A glutamate on a helix near the C terminus of the target, a heme-binding protein from Rhizobium, sits at the centre of the site that this nanobody is modelled to cover. Nothing here is measured in a lab: both the structures and the effect of each change are computed.

Target sequence: MSKTSIVREAFAISLETATRLVSAAIASEERQSIPMSVVVVDAAGQLVHASRMDGATLLSYEVAQRKAWTAAMTGFDTDGVRHFIESDAGSLRSMPHLPGFSVVSGGLPIIVDKRCVGAIGVSGGPAPIDLAVAKVALESL

Starting nanobody: DVQLQASGGGSVQAGGSLRLSCVASQNISSIYSMGWYRQVPGSQRERVALIRKGRTKYAGSVEGRFTISRDNAKNSIYLQMNNLKPEDSAVYYCRALKDGIYWGQGTQVTVSS

Computed backbone of the complex, before any changes:
């Protein structure tokens, strides 16, 4: 008879990987030279690594954090979360009031072996460009 | 979630050709990008070729020799590898990026001089 363990294993994105993601986002052609904020959080939504480029607005950093947090907390990209809450009245009324919540396009979970180990959020340009930059960063892994 | 089945590896002499195939469990038009990566023991996995809507990219060491393509009807991507060299020997992996990163199992390519 096995015992119930007091602890369980969890997996979190490493700083090395988070740094690579942020660097790839900043270097990407898809950014189109728009100054942006790029945020990587762990699976608990806690900051691991981020850059706010010179010229990016302060709002872009806040929004990038919220995109990353939302993707980490839900395990879905922020577009997917938006579509879900638009189809469920209780969620639409309640979830936007969560501190740190954003369904603006540009937040993506980082899924490894079917586990969310963190998330990336990108903000500072038009939403489709923010999203493209986030996707290109994930391509770098 | 996306499952990927890679095939087509094998042994060839230098100068030979191989064609790798990767079949996805989902409609590949819904997948943001797919690609081929390779890994030799003791090294990090490196991107060889990438394909997404309107774009292909290649590692400099394979440009002009390798061609990535996709067939939406077969939910597949391919890597045509021509003029193979011993340094192309590696385990090749198919990769998809959609709502996360998904890997296929590796297929061994061995190029003899």
């Amino acid at each position: 008879m096995s015992k119930t363990s007091i602890v369980r294993e969890a997996f979190a994105i490493s700083l090395e990987t988070a740094t690579r993601l942020v660097s790839a986002a900043i270097a990407s052609e898809e950014r189109q030279s728009i100054p942006m904020s790029v945020v990587v959080v762990d699976a608990a939504g806690q900051l691991v690594h981020a850059s706010r480029m010179d010229g990016a607005t302060l709002l872009s950093y806040e929004v990038a954090q919220r995109k990353a947090w939302t993707a980490a907390m839900t395990g879905f990209d922020t577009d997917g979360v938006r579509h879900f809450i638009e189809s469920d009245a209780g969620s639409l009324r309640s979830m936007p009031h969560l501190p740190g919540f954003s369904v603006v396009s540009g937040g993506l979970p980082i899924i490894v072996d079917k586990r969310c180990v963190g998330a990336i959020g990108v903000s500072g340009g038009p939403a489709p460009i923010d999203l493209a930059v986030a996707k290109v960063a994930l391509e770098s892994l | 979630d996306v499952q990927l089945q890679a095939s087509g590896g094998g042994s060839v002499q230098a100068g030979g050709s191989l064609r790798l195939s990767c079949v996805a469990s989902q409609n590949i038009s819904s997948i943001y990008s797919m690609g081929w990566y390779r890994q030799v023991p003791g090294s990090q996995r490196e991107r060889v070729a990438l394909i997404r809507k309107g774009r292909t990219k290649y590692a400099g060491s394979v440009e002009g020799r390798f061609t990535i393509s996709r067939d939406n009807a077969k939910n597949s991507i391919y890597l045509q590898m021509n003029n193979l060299k011993p340094e192309d020997s590696a385990v090749y992996y198919c990769r998809a990026l959609k709502d996360g990163i998904y890997w296929g199992q590796g297929t061994q390519v061995t190029v003899s001089s």

Numbering runs sequentially along each chain, without an antibody scheme, and that glutamate is E139. All mutations are in the nanobody. Each variant is built on and compared with the template, the best design so far.

Q: S33 in CDR1 hydrogen-bonds to target E139, while R95 in CDR3 lies against E139 and hydrogen-bonds to the L138 backbone. If I introduce S33A/R95K, does predicted binding go down?

A: Yes, it drops, and the nanobody's placement becomes uncertain. Alanine lacks the hydroxyl and lysine the guanidinium group, so either loss could be responsible.

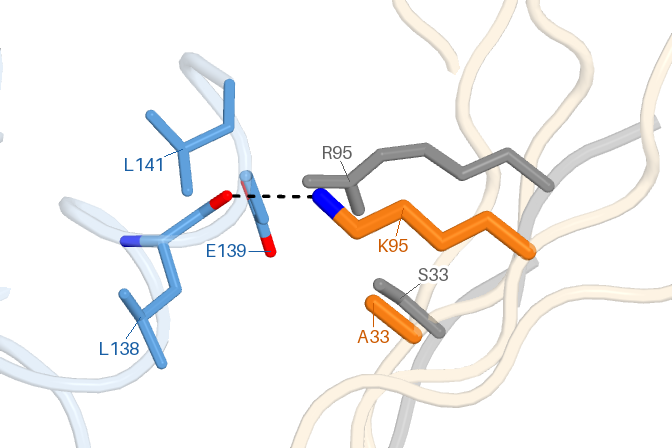
S33A/R95K near target L138, E139 and L141, with old side chains gray, new ones orange and target residues blue. These views use one predicted model apiece and draw its polar contacts as dashes; the description keeps to bonds found in a majority of the models.

Q: K57 in CDR2 only grazes target E30. Would you keep the K57F variant or drop it?

A: Drop it; predicted binding suffers, and no reliable complex emerges. So faint a contact does not explain the loss.

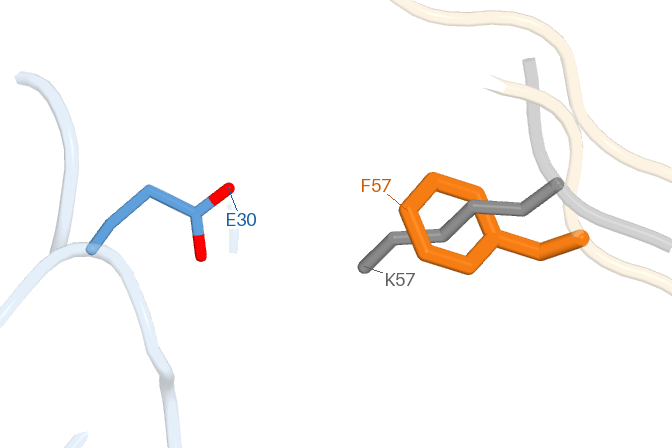
K57F beside target E30.

Q: R52 in CDR2 forms salt bridges with target E30 and E139, and G100 in CDR3 brushes target I111. Comment on whether R52Y/G100L favours or disfavours binding.

A: It disfavours predicted binding and leaves the docking unresolved. Neutral tyrosine cannot make those salt bridges, though the leucine may also contribute.

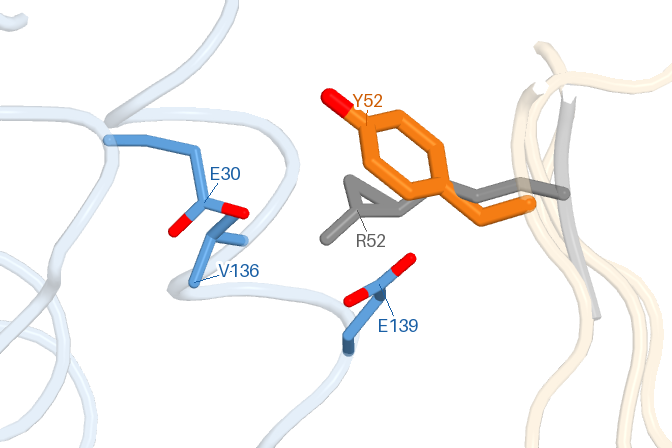
R52Y laid onto the template's pose, with target E30, V136 and E139.

Q: S33 hydrogen-bonds to target E139, and I101 in CDR3 rests on target L141. Is S33H/I101T harmful or helpful?

A: Harmful, by prediction, with no dependable contacts to inspect. Histidine may crowd the glutamate, or threonine may weaken a nonpolar contact.

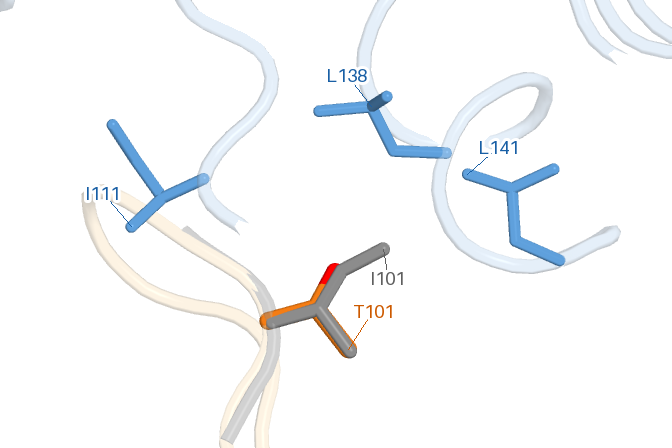
I101T laid onto the template's pose, with target I111, L138 and L141.

Q: R52 pairs with target E30 and E139, while R95 touches target L138 and E139. Should R52Y/R95L be avoided?

A: Yes, computed binding drops and the pose is in doubt. Removing two positive charges beside an acidic patch is a plausible cause.

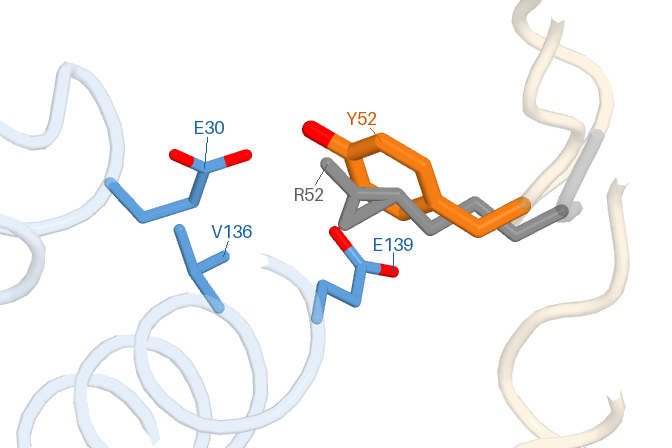
R52Y superimposed on the template's pose, near target E30, V136 and E139.

Q: Y32 in CDR1 leans on target K135 and E139, and G100 just reaches target I111. If I introduce Y32H/G100F, does predicted binding go down?

A: Yes, it drops, and no clear arrangement is found. The smaller histidine might lose packing, or phenylalanine might not fit where glycine does.

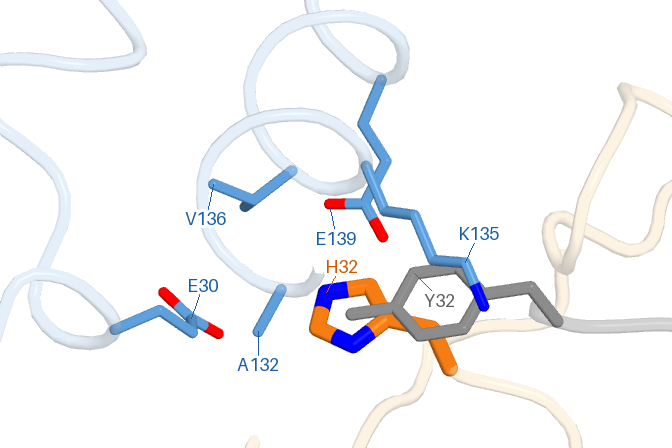
Y32H among target A132, K135, V136 and E139.

Q: R95 hydrogen-bonds to the target's L138 backbone and lies along E139. Would you keep R95V or drop it?

A: Drop it; modelled binding suffers and the placement is unreliable. This mutation stands alone, so the arginine itself matters, probably for its reach and hydrogen-bond donors.

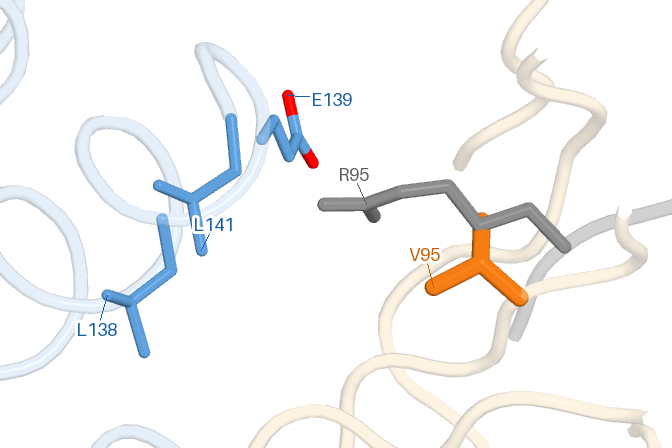
R95V near target L138, E139 and L141.

Q: L50 in CDR2 and R95 both sit against target E139. Does L50K/R95D favour or disfavour binding?

A: It disfavours computed binding, and the geometry is uncertain. Aspartate may repel the glutamate, but its effect cannot be separated from the lysine's.

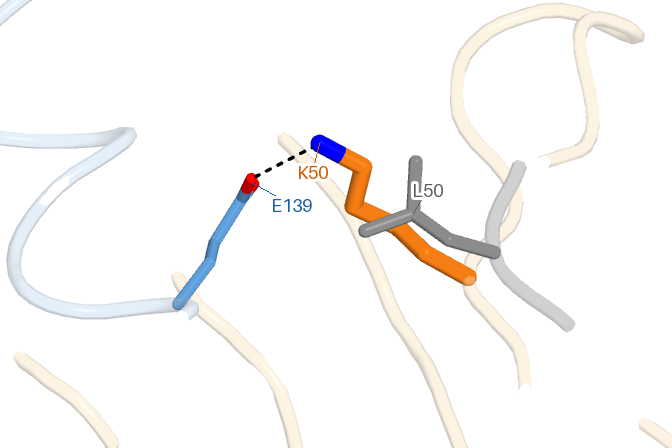
L50K beside target E139.

Q: R55 in CDR2 forms salt bridges with target E29 and E30, and G100 skims target I111. Should R55K/G100T be avoided?

A: No, it boosts predicted binding and becomes the template. K55 keeps the salt bridges, while T100 nestles against target P109 and I111 and hydrogen-bonds to their backbone. That attachment to a strand probably explains the gain, though neither mutation is tested alone. R95 also shifts its backbone bond from target L138 to E139, and nanobody D99 comes against target D77.

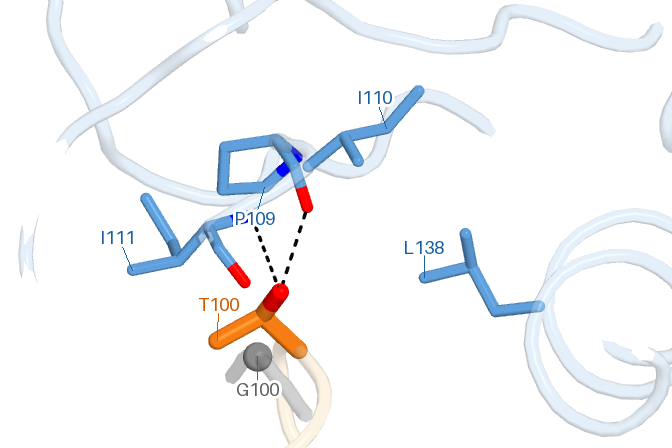
G100T with target P109, I110, I111 and L138.

Q: R95 now hydrogen-bonds to the target backbone at E139 and L141, and T100 does so at P109 and I111. Is R95H/T100I harmful or helpful?

A: Very harmful, the prediction suggests, with no trustworthy pose. Histidine is shorter than arginine and isoleucine has no hydroxyl, so both backbone attachments may fail.

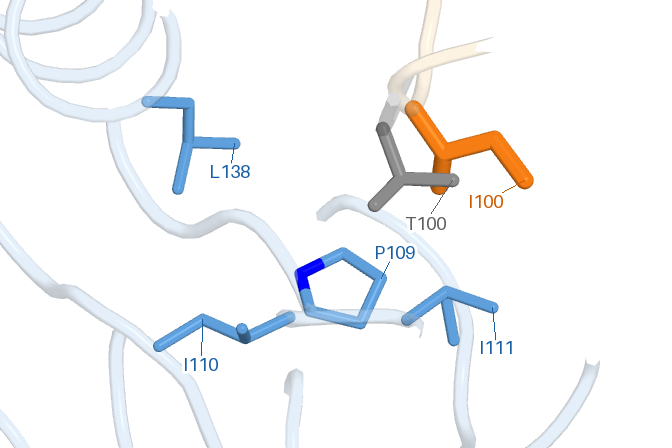
T100I with target P109, I110, I111 and L138.

Q: D99 in CDR3 touches target D77, another acidic residue. If I introduce D99S, does predicted binding go down?

A: No, it goes up, and S99 joins the template. Serine keeps the contact without the negative charge, which likely relieves repulsion.

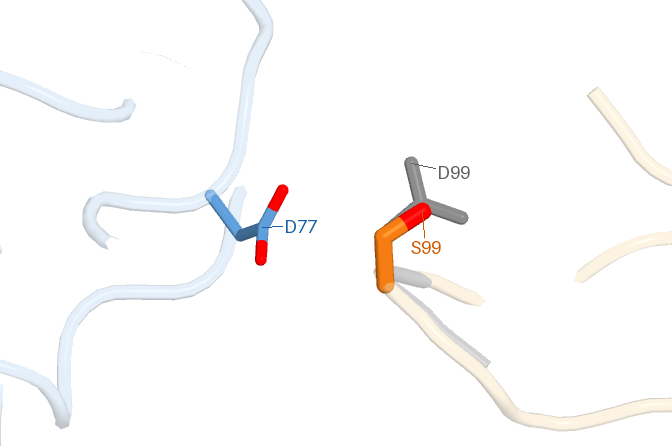
D99S beside target D77.

Q: S29 in CDR1 has no consistent target contact, while L97 in CDR3 rests on target K135, L138 and E139. Would you keep S29L/L97I or drop it?

A: Keep it; computed binding improves, and both mutations carry forward. L29 still has no regular partner, I97 touches the same residues, and R95 gains packing against target E139. Isoleucine's branching may suit the helix, but the contacts leave the cause open.

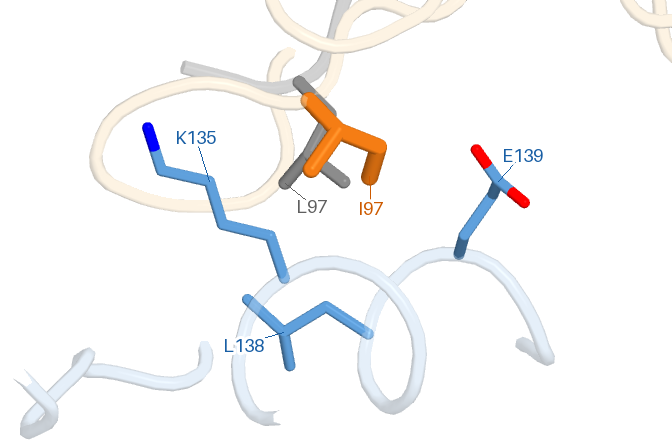
L97I against target K135, L138 and E139.

Q: L50 contacts target E139, and T100 holds the target strand at P109 and I111. Comment on whether L50H/T100W favours or disfavours binding.

A: It strongly disfavours predicted binding, and the nanobody cannot be placed reliably. Tryptophan replaces the hydroxyl with a ring that may be too large; histidine could also disturb packing at the glutamate.

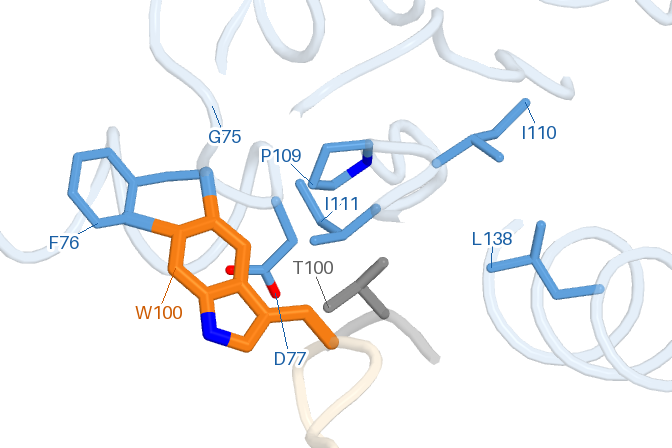
T100W near target D77, P109, I111 and L138.

Q: Y32 now hydrogen-bonds to target E30 and leans on K135, while nanobody K57 makes no lasting contact. Is Y32F/K57Y harmful or helpful?

A: Helpful, by prediction, so this is the new template. F32 lies on target A132, K135 and V136, and Y57 hydrogen-bonds to target E29, although I101 loses a contact with target L138. A plain ring may suit that largely nonpolar helix face, and Y57 offers a hydroxyl that K57F lacks. Either mutation could account for the gain.

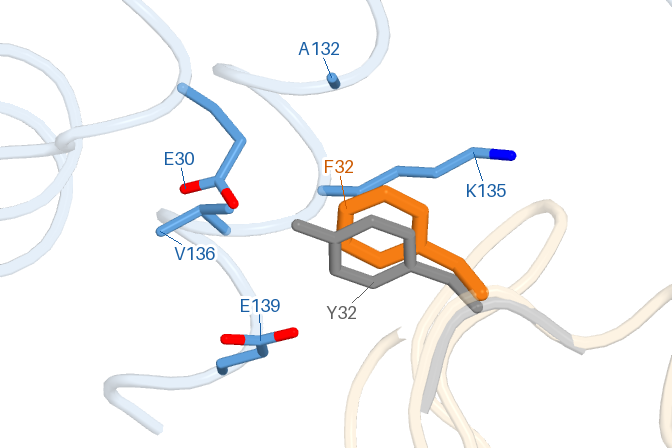
Y32F among target E30, A132, K135 and V136.

Q: L50 lies against target E139, and I101 now against target I111. Should L50N/I101F be avoided?

A: Yes, predicted binding drops sharply. Yet N50 hydrogen-bonds to target E139, and F101 reaches target I110, L138 and L141. Framework Y37 also gains contact with target L141, and T100 a backbone bond to target I111. These contacts do not explain the loss: a busier interface need not be a better one.

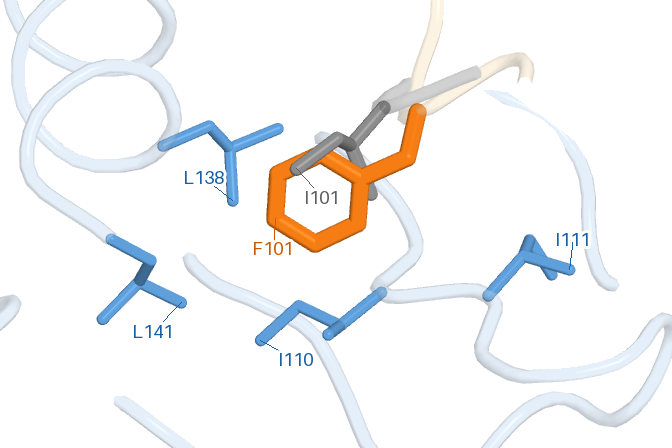
I101F with target I110, I111, L138 and L141.

Q: Neither L29 in CDR1 nor G54 in CDR2 consistently touches the target. If I introduce L29Q/G54E, does predicted binding go down?

A: No, it holds about steady, and the template is unchanged. The new residues make no stable contact either, which probably explains the tolerance.

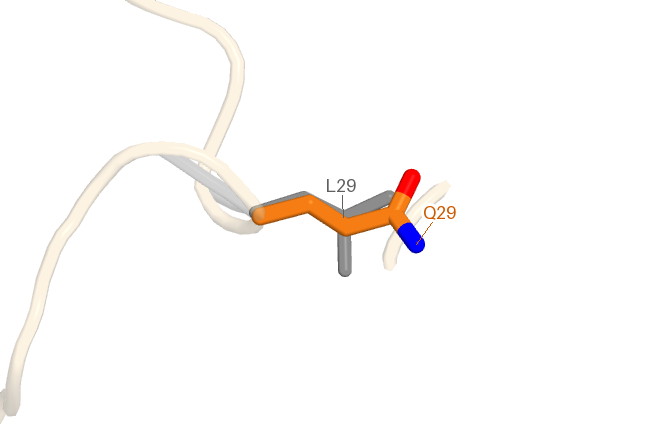
L29Q, with no target residue close enough to draw.

Q: R52 bridges target E30 and E139, and I97 covers target K135, L138 and E139. Would you keep R52Y/I97V or drop it?

A: Drop it; modelled binding suffers badly and the complex is poorly defined. Every variant containing R52Y loses, which points to the salt bridges, although that mutation never appears alone.

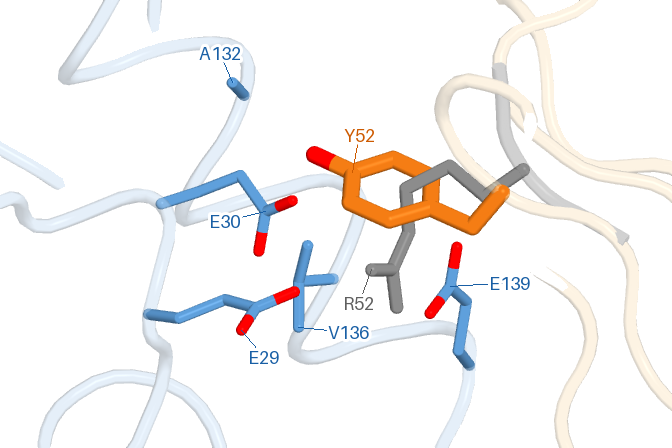
R52Y laid onto the template's pose, near target E29, E30, V136 and E139.

Q: I97 sits on target K135, L138 and E139. Does I97T favour or disfavour binding?

A: It disfavours predicted binding. T97 retains target K135 and E139 but loses L138. Y37 also loses its bond to the target's E139 backbone, and T100 its packing against target P109. A smaller, polar side chain probably fills this spot less well.

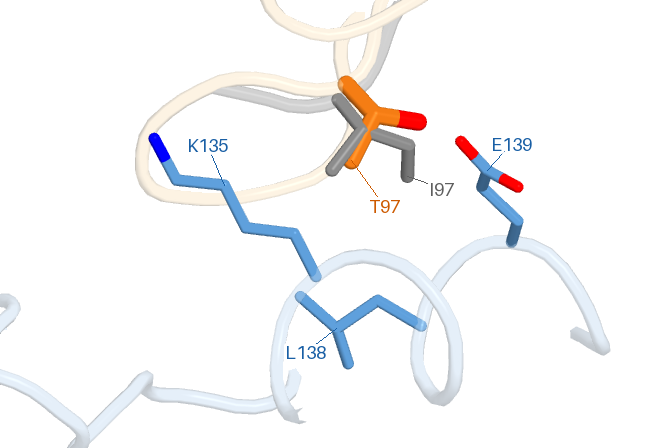
I97T against target K135, L138 and E139.

The best design carries S29L/Y32F/R55K/K57Y/L97I/D99S/G100T. It is predicted to bind far better than the starting nanobody, with a confidently modelled interface.

Final sequence: DVQLQASGGGSVQAGGSLRLSCVASQNILSIFSMGWYRQVPGSQRERVALIRKGKTYYAGSVEGRFTISRDNAKNSIYLQMNNLKPEDSAVYYCRAIKSTIYWGQGTQVTVSS

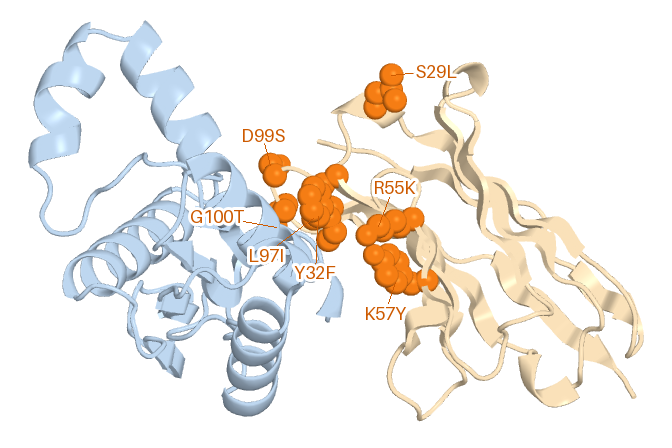
The final complex, with the target pale blue, the nanobody pale orange and the side chains that differ from the start as orange spheres.

The predictions favour a binder that surrounds target E139. That means a small hydrogen-bonding residue at 33, leucine at 50, and arginine at 52 pairing with target E30 and E139, while R95 and framework Y37 and R47 hold the glutamate's backbone. Nearby, a positive charge at 55 and tyrosine at 57 meet target E29, and nonpolar F32 and I97 cover the target helix around K135. In CDR3, the predictions favour an uncharged residue at 99 beside target D77, and a compact, hydroxyl-bearing T100 with I101 along the target strand.

They disfavour replacing R95, an acid at 99, threonine at 97 and phenylalanine at 57. On the weaker evidence of paired mutations, they also disfavour replacing S33, L50, R52 or I101, or putting a bulky hydrophobic residue at 100.